Mutating a nanobody against a cyanobacterial LprI-like protein

The starting design is a nanobody that the model cannot place with confidence anywhere on its target, a lysozyme inhibitor LprI-like N-terminal domain-containing protein from Cyanophyceae. Every structure and binding effect described here is predicted by computation, not measured.

Target sequence: MQLAQNPNCNNPQTQSEMNICASIAYQNADRKLNQVYRQLLPKLSAARKQKLISAQQAWIKFRDSSCEFERSAFEGGSIAPMIYSNCLAAVTEQRTKDLRRYLEDSDL

Starting nanobody: QVQLQESGGGLVQPGGSLRLSCAASGSISSLYYNGWYRQPPGKQREWVATIITEDNIDYADSVKGRFAISRDNAKNTVYLQMNDLKPEDTAVYYCNAMSMSDDSWGQGTQVTVSS

Residues are numbered sequentially along each chain, not by an antibody scheme. All mutations are in the nanobody, whose three binding loops are CDR1, CDR2 and CDR3, and each mutant is made from the best design so far and compared with it.

The first mutant, T50L/S101Y/D102G, is a poorer predicted binder. It puts leucine in CDR2 and, in CDR3, adds an aromatic ring and removes a negative charge. With no reliable pose before or after, contacts cannot explain the result. The starting design is kept.

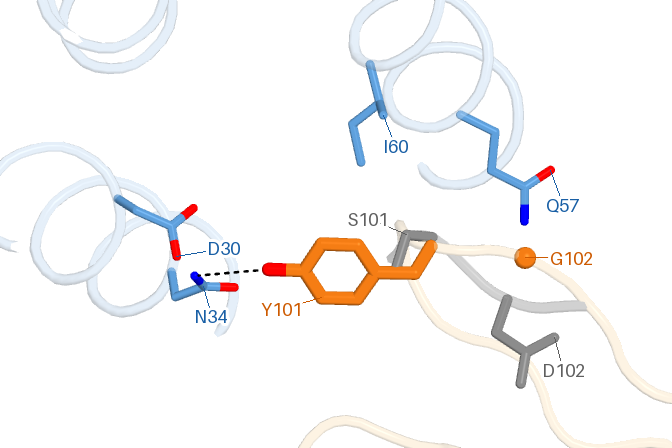
S101Y and D102G near target Asp30, Asn34, Gln57 and Ile60, with the old binder laid onto the new pose; old side chains are gray, new ones orange and target residues blue. In every panel, a dashed line is a polar contact in that particular model; some don't hold up in repeat predictions, and the text doesn't count them.

With I52T/D58S, predicted affinity decreases. CDR2 gives up a hydrophobic side chain and an acidic one for two small hydroxyl-bearing residues. The nanobody still has no settled position, and both mutations are dropped.

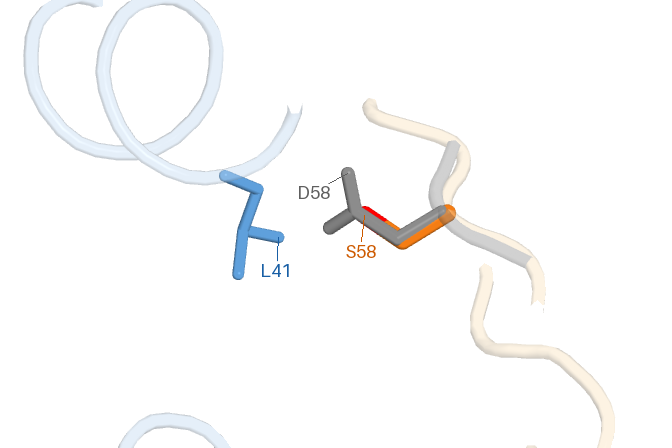
D58S and target Leu41, with the old binder laid onto the new pose.

I52Q/D58Q/M100I is less likely to bind, by the model. The same two CDR2 positions become neutral amides, while a flexible methionine in CDR3 becomes a branched isoleucine. Again there is no trustworthy interface to interpret, and the starting design stays.

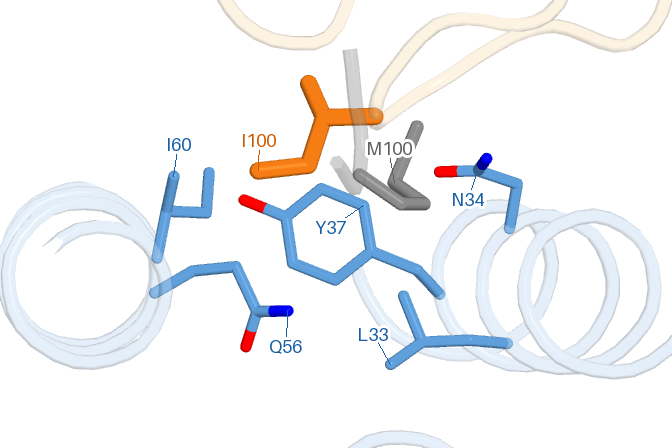
M100I with target Leu33, Asn34, Tyr37, Gln56 and Ile60.

Y32T/I57T/D102T is predicted to be advantageous. With one new threonine in each loop, the nanobody takes up a defined pose against a helical surface of the target. Yet Thr32 and Thr57 make no lasting contact, and Thr102 only grazes the target's Ile60. The benefit may be indirect, through loop shape or the removal of unfavorable groups, and cannot be assigned to one mutation. All three are carried forward.

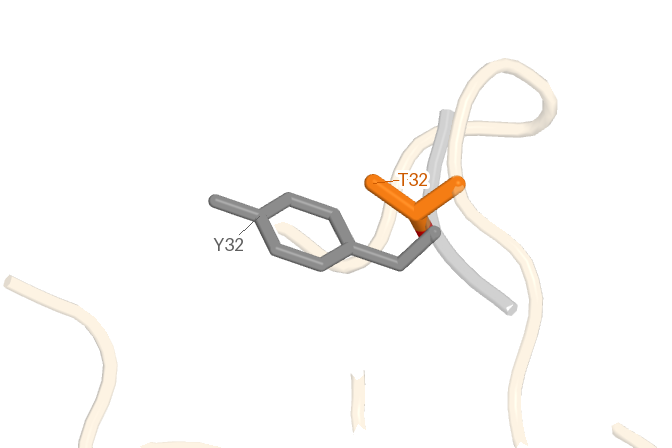
Y32T, with no target residue close enough to be drawn.

S99T/M100G increases predicted affinity greatly. In CDR3, Met100 had packed against the target's Leu33, Asn34 and Tyr37, with a backbone hydrogen bond to Gln56. Gly100 gives up that packing but bonds through its backbone to both Asn34 and Gln56, and the nanobody's Ser101 gains a hydrogen bond to the same Asn34. Position 99 trades a light touch on the target's Ile60 for one on Asn34 and Tyr37, while the nanobody's Met98 loses its packing on target Gln56.

Glycine, having no side chain, plausibly lets the loop settle where its backbone can reach these polar groups, though Thr99 may also help shape it. This mutant becomes the best design so far.

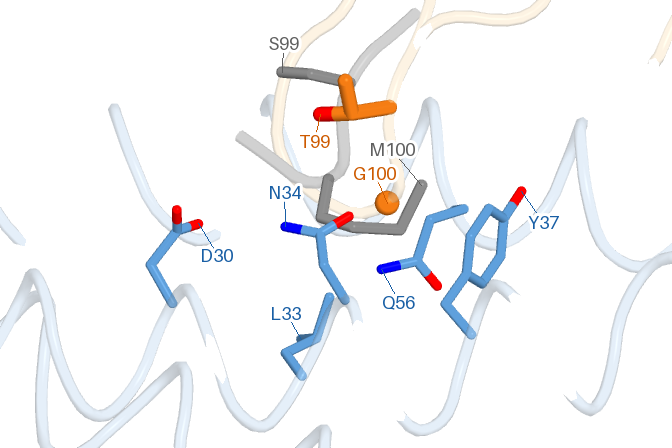
M100G and S99T with target Asp30, Leu33, Asn34, Tyr37 and Gln56.

N96D/T99G is a far poorer predicted binder, and the model can no longer place it reliably. Asn96 had only brushed the target's Gln57, and Thr99 its Asn34 and Tyr37, so lost contacts explain little. A new charge at the base of CDR3, or two consecutive glycines within it, may unsettle the loop. Neither mutation is kept.

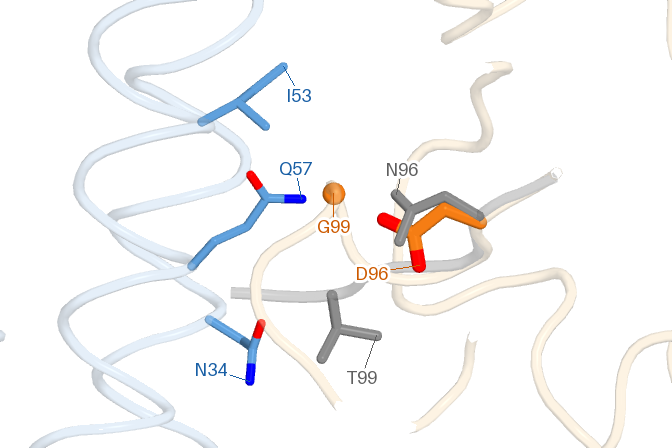
T99G and N96D near target Asn34, Ile53 and Gln57, with the mutant laid onto the earlier design's pose.

For D58Q/S101V, predicted affinity decreases sharply. Asp58 in CDR2 had formed a salt bridge with the target's Lys49; neutral Gln58 still packs on target Ala46 but bonds to Gln50 instead. The nanobody's Asn56 also loses its hydrogen bond to Lys49, and its Ile52 leaves target Leu41. In CDR3, Val101 keeps the backbone bond to the target's Arg63 and packs on Asp30 and Leu33, but cannot make serine's hydrogen bonds to Asp30 and Asn34. Polar pairings are thus lost in two loops, and either loss could be responsible. The mutant is set aside.

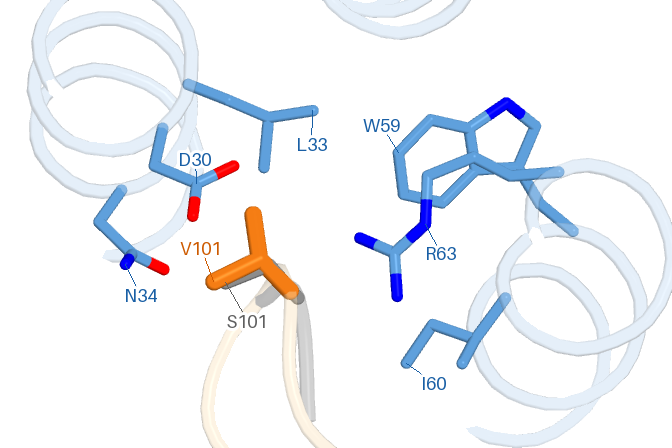
S101V with target Asp30, Leu33, Asn34, Trp59, Ile60 and Arg63.

L31H/Y33N/T102N is predicted to be tolerated, with about the same outcome as the best design so far. In CDR1, His31 loses leucine's packing on the target's Asn34 and Arg38. Asn33 no longer packs on the target's Tyr37, but it retains tyrosine's hydrogen bond to that residue and its packing on Leu41 and Ile53. Asn102 grazes target Ile60 as threonine did. New hydrogen bonds from the nanobody's own Tyr37 to target Gln50, and from its Asp103 to target Gln57, may offset the losses. A ring at position 33 appears dispensable here, but with no net gain the mutations are not adopted.

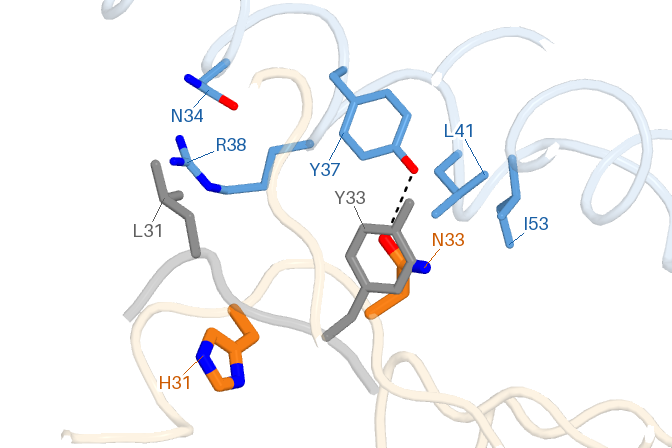
Y33N and L31H with target Asn34, Tyr37, Arg38, Leu41 and Ile53.

Y33R/G100T is predicted to be severely damaging. The pose shifts, and Arg33 lies against the target's Met82, having left Tyr37, Leu41 and Ile53. Thr100 makes no steady contact, and the nanobody's Ser101 loses its bond to target Asn34. A long cation may suit the largely hydrophobic patch poorly, or a branched residue may crowd the place where glycine sat. Both are discarded.

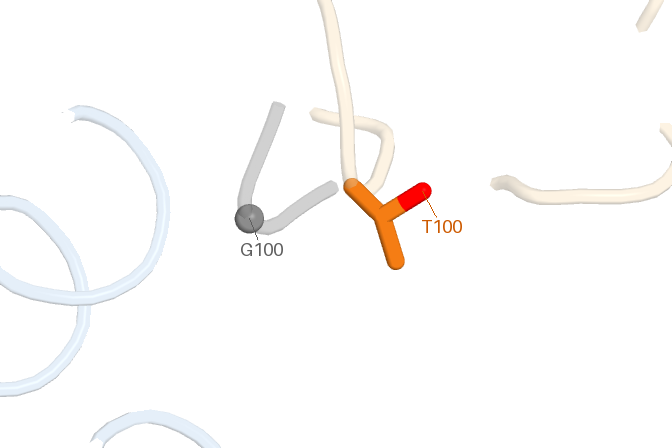
G100T, with the old binder laid onto the new pose and no target residue close enough to be drawn.

By the model, L31R/T50A/S101E is much less likely to bind. No dependable pose remains, so only the old contacts offer clues. Leu31 had rested on the target's Arg38, and Ser101 had bonded to its Asp30, so arginine and glutamate would each face a like charge. Thr50 had made only slight contact with target Gln50 and Ile53. Repulsion is a reasonable but unproven explanation, and the best design so far is unchanged.

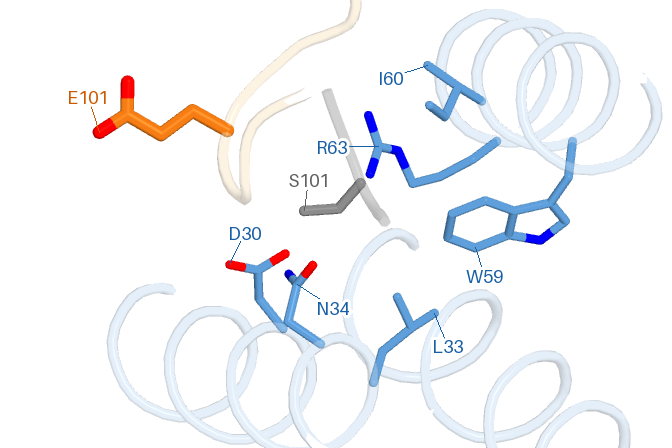
S101E near target Asp30, Leu33, Asn34, Trp59, Ile60 and Arg63, with the mutant laid onto the earlier design's pose.

N96R/G100P/S101M lowers predicted affinity steeply and leaves the pose uncertain. Proline restricts the backbone and lacks an amide hydrogen, which could disrupt the bonds that Gly100 made to the target's Asn34 and Gln56. Methionine cannot stand in for the Ser101 hydroxyl, and Arg96 adds bulk and charge where asparagine lightly met target Gln57. None is retained.

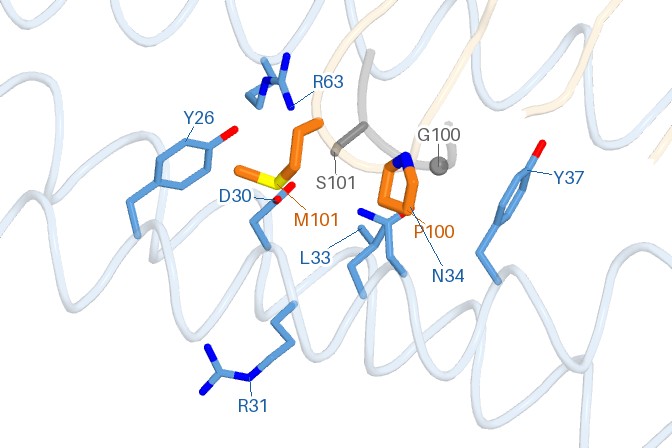
G100P and S101M near target Asp30, Leu33, Asn34, Tyr37 and Arg63, with the mutant laid onto the earlier design's pose.

Y33V/M98K/D103S makes a much poorer predicted binder, also without a reliable pose. Valine cannot supply the hydrogen bond from position 33 to the target's Tyr37. Lysine brings a charge to where Met98 packed on the target's Ile53 and Gln57, and serine shortens the residue at 103, which also leaned on that glutamine. Any of these could contribute, and all are dropped.

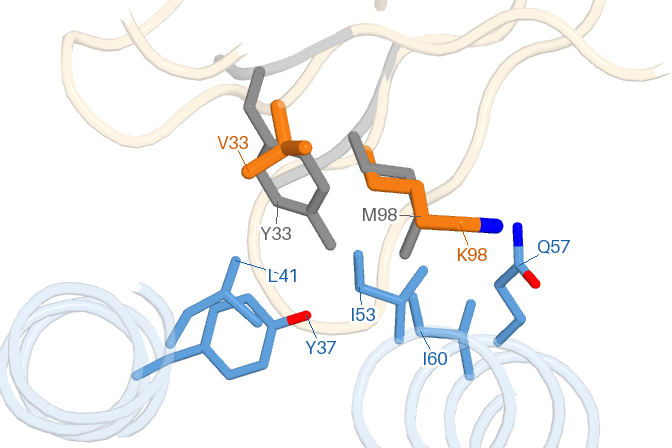
Y33V and M98K near target Tyr37, Leu41, Ile53, Gln57 and Ile60, with the mutant laid onto the earlier design's pose.

The model predicts L31W/Y33M/D103H to be highly damaging. Despite its size, Trp31 keeps only the contact with the target's Arg38 and loses Asn34. Met33 holds on to target Ile53 but loses Tyr37 and Leu41, while His103 packs on target Gln57 as aspartate did. The thinner CDR1 interface is a likely cause, and the mutant is not kept.

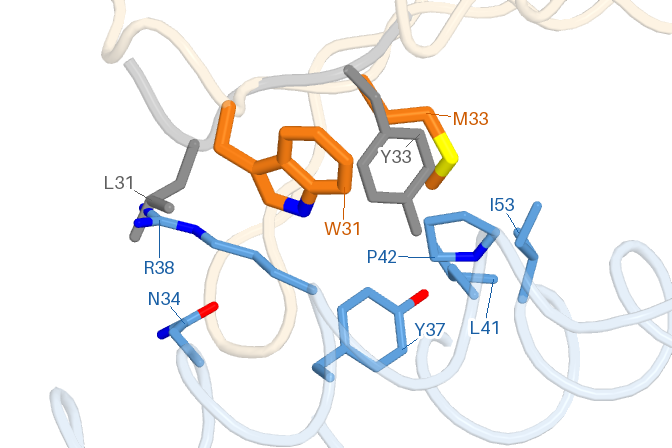
Y33M and L31W with target Asn34, Tyr37, Arg38, Leu41, Pro42 and Ile53.

With Y33F/G100M, predicted affinity decreases greatly. Phe33, lacking only tyrosine's hydroxyl, still packs on the target's Tyr37 and Ile53 but loses the hydrogen bond and the Leu41 contact. The restored Met100 keeps both backbone bonds and packs on target Leu33, Asn34, Tyr37 and Gln56, and the nanobody's Tyr37 gains a bond to target Gln50. These additions do not rescue it. The missing hydroxyl, strain from accommodating methionine, or both may be at fault, so Tyr33 and Gly100 stay.

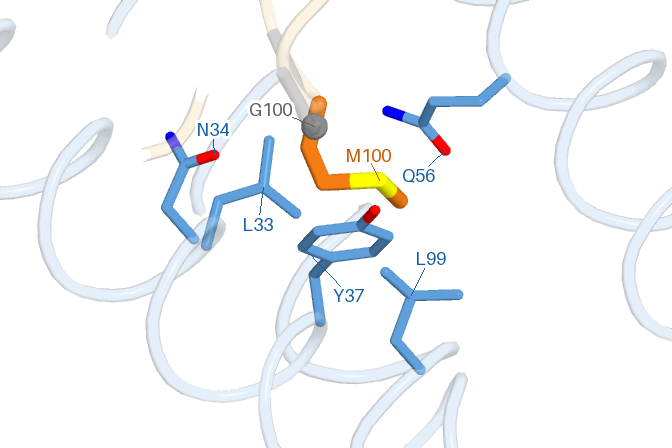
G100M with target Leu33, Asn34, Tyr37, Gln56 and Leu99.

I52Y/G100Q is far less likely to bind, according to the model. Tyr52 packs on the target's Leu41 and Lys49 as isoleucine did. Gln100 bonds to target Asp30 and packs on Leu33, Asn34 and Tyr37, but its backbone bonds only to Gln56. Elsewhere, the nanobody's Glu54 gains a salt bridge to target Arg38 and its Met98 packs on target Gln56, while its Asn56 and Ser101 lose their bonds to target Lys49 and Asn34. The larger side chains seem to disturb polar pairings that matter more than the new contacts, and both are rejected.

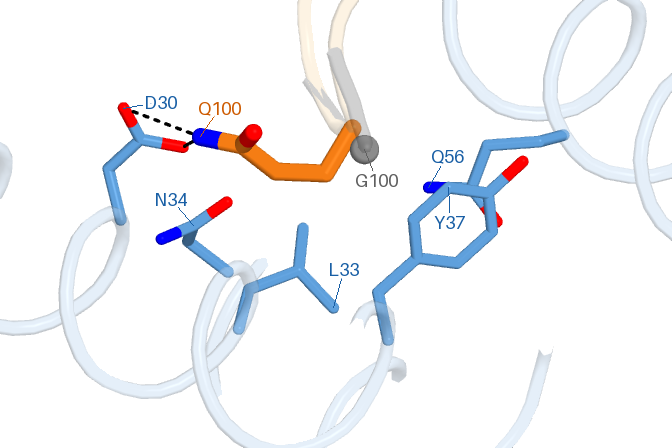
G100Q with target Asp30, Leu33, Asn34, Tyr37 and Gln56.

S101G/D103N is predicted to be strongly damaging. Gly101 bonds through its backbone to the target's Asn34 and Arg63, but has no hydroxyl to offer Asp30. Asn103 only skims target Gln57 and Ile60, whereas aspartate packed on Gln57. As with valine at 101, backbone bonding appears not to replace the serine side chain, although the change at 103 may share the cost. Neither is carried forward.

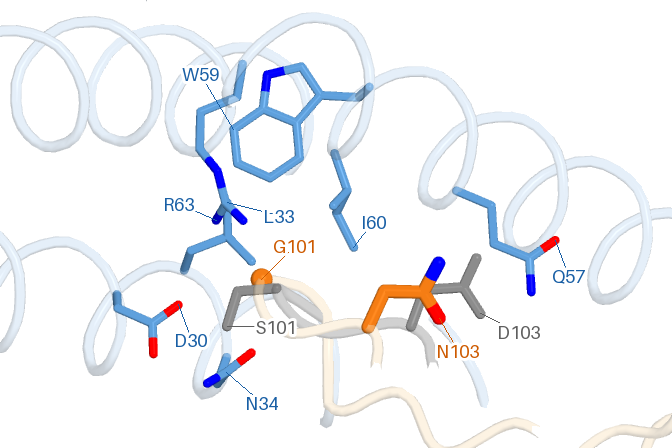
S101G and D103N with target Asp30, Leu33, Asn34, Gln57, Trp59, Ile60 and Arg63.

Y33L/T99W/D103T is a far poorer predicted binder. Leu33, like methionine, retains only the target's Ile53. The large Trp99 does little more than brush target Asn34, and Thr103 packs on target Ile60 instead of Gln57. The nanobody's Met98 gains packing on target Gln56, and its Ser101 a backbone bond to target Asn34, apparently without making up for the losses. The best design so far stands.

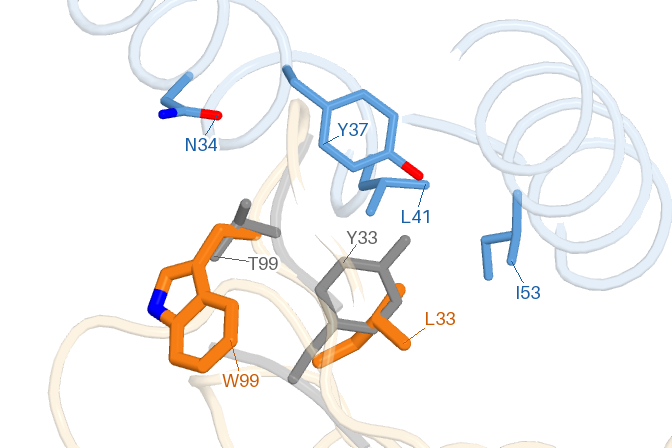
Y33L and T99W with target Asn34, Tyr37, Leu41 and Ile53.

For I52E/D58R/T102D, predicted affinity falls a long way. The pose shifts, and none of the new residues keeps a steady contact. Arg58 reverses the charge that paired with the target's Lys49, Glu52 puts a carboxylate where isoleucine covered target Leu41, and Asp102 returns a charge to a position that grazed target Ile60. The nanobody's Tyr33 also loses target Ile53, and its Asn56 loses target Lys49. Mismatched charges probably dislodge the nanobody, and the mutant is dropped.

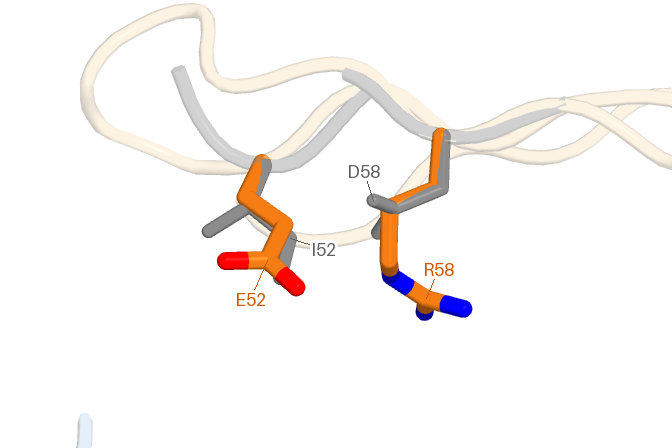
D58R and I52E, with the old binder laid onto the new pose and no target residue close enough to be drawn.

The best design overall is therefore Y32T/I57T/S99T/M100G/D102T, a far better predicted binder than the start, with a confidently modelled interface.

Final nanobody: QVQLQESGGGLVQPGGSLRLSCAASGSISSLTYNGWYRQPPGKQREWVATIITEDNTDYADSVKGRFAISRDNAKNTVYLQMNDLKPEDTAVYYCNAMTGSTDSWGQGTQVTVSS

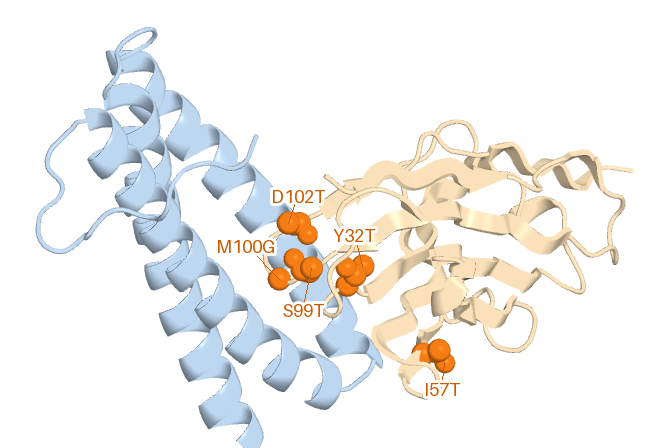
The whole final complex, with the target pale blue, the nanobody pale orange and the side chains that differ from the start as orange spheres.

Because mutations were always made in groups, preferences at single positions remain inferences. On this helical surface, the predictions favor a CDR3 that presents its backbone and small polar groups: glycine at 100, bonding to the target's Asn34 and Gln56, and serine at 101, bonding to its Asp30, Asn34 and Arg63. Beside them, Met98 packs on target Ile53 and Gln57, and Asp103 on Gln57.

In CDR1, position 33 appears to need a neutral side chain that can hydrogen-bond to the target's Tyr37 while covering Leu41 and Ile53, as both tyrosine and asparagine do. Leu31 adds packing on target Asn34 and Arg38 but seems less essential. In CDR2, the predictions favor surrounding the target's Lys49 with an acid at 58, a hydrogen-bonding amide at 56 and a compact hydrophobic residue at 52. Framework Trp47 packs on and bonds to target Gln50, though it was never varied.

The predictions argue against a side chain at 100, a nonpolar or positively charged residue at 33, loss of the hydroxyl at 101, and like charges opposite the target's Asp30, Arg38 or Lys49. They favor preserving these hydrogen bonds and the salt bridge over adding bulk for extra packing.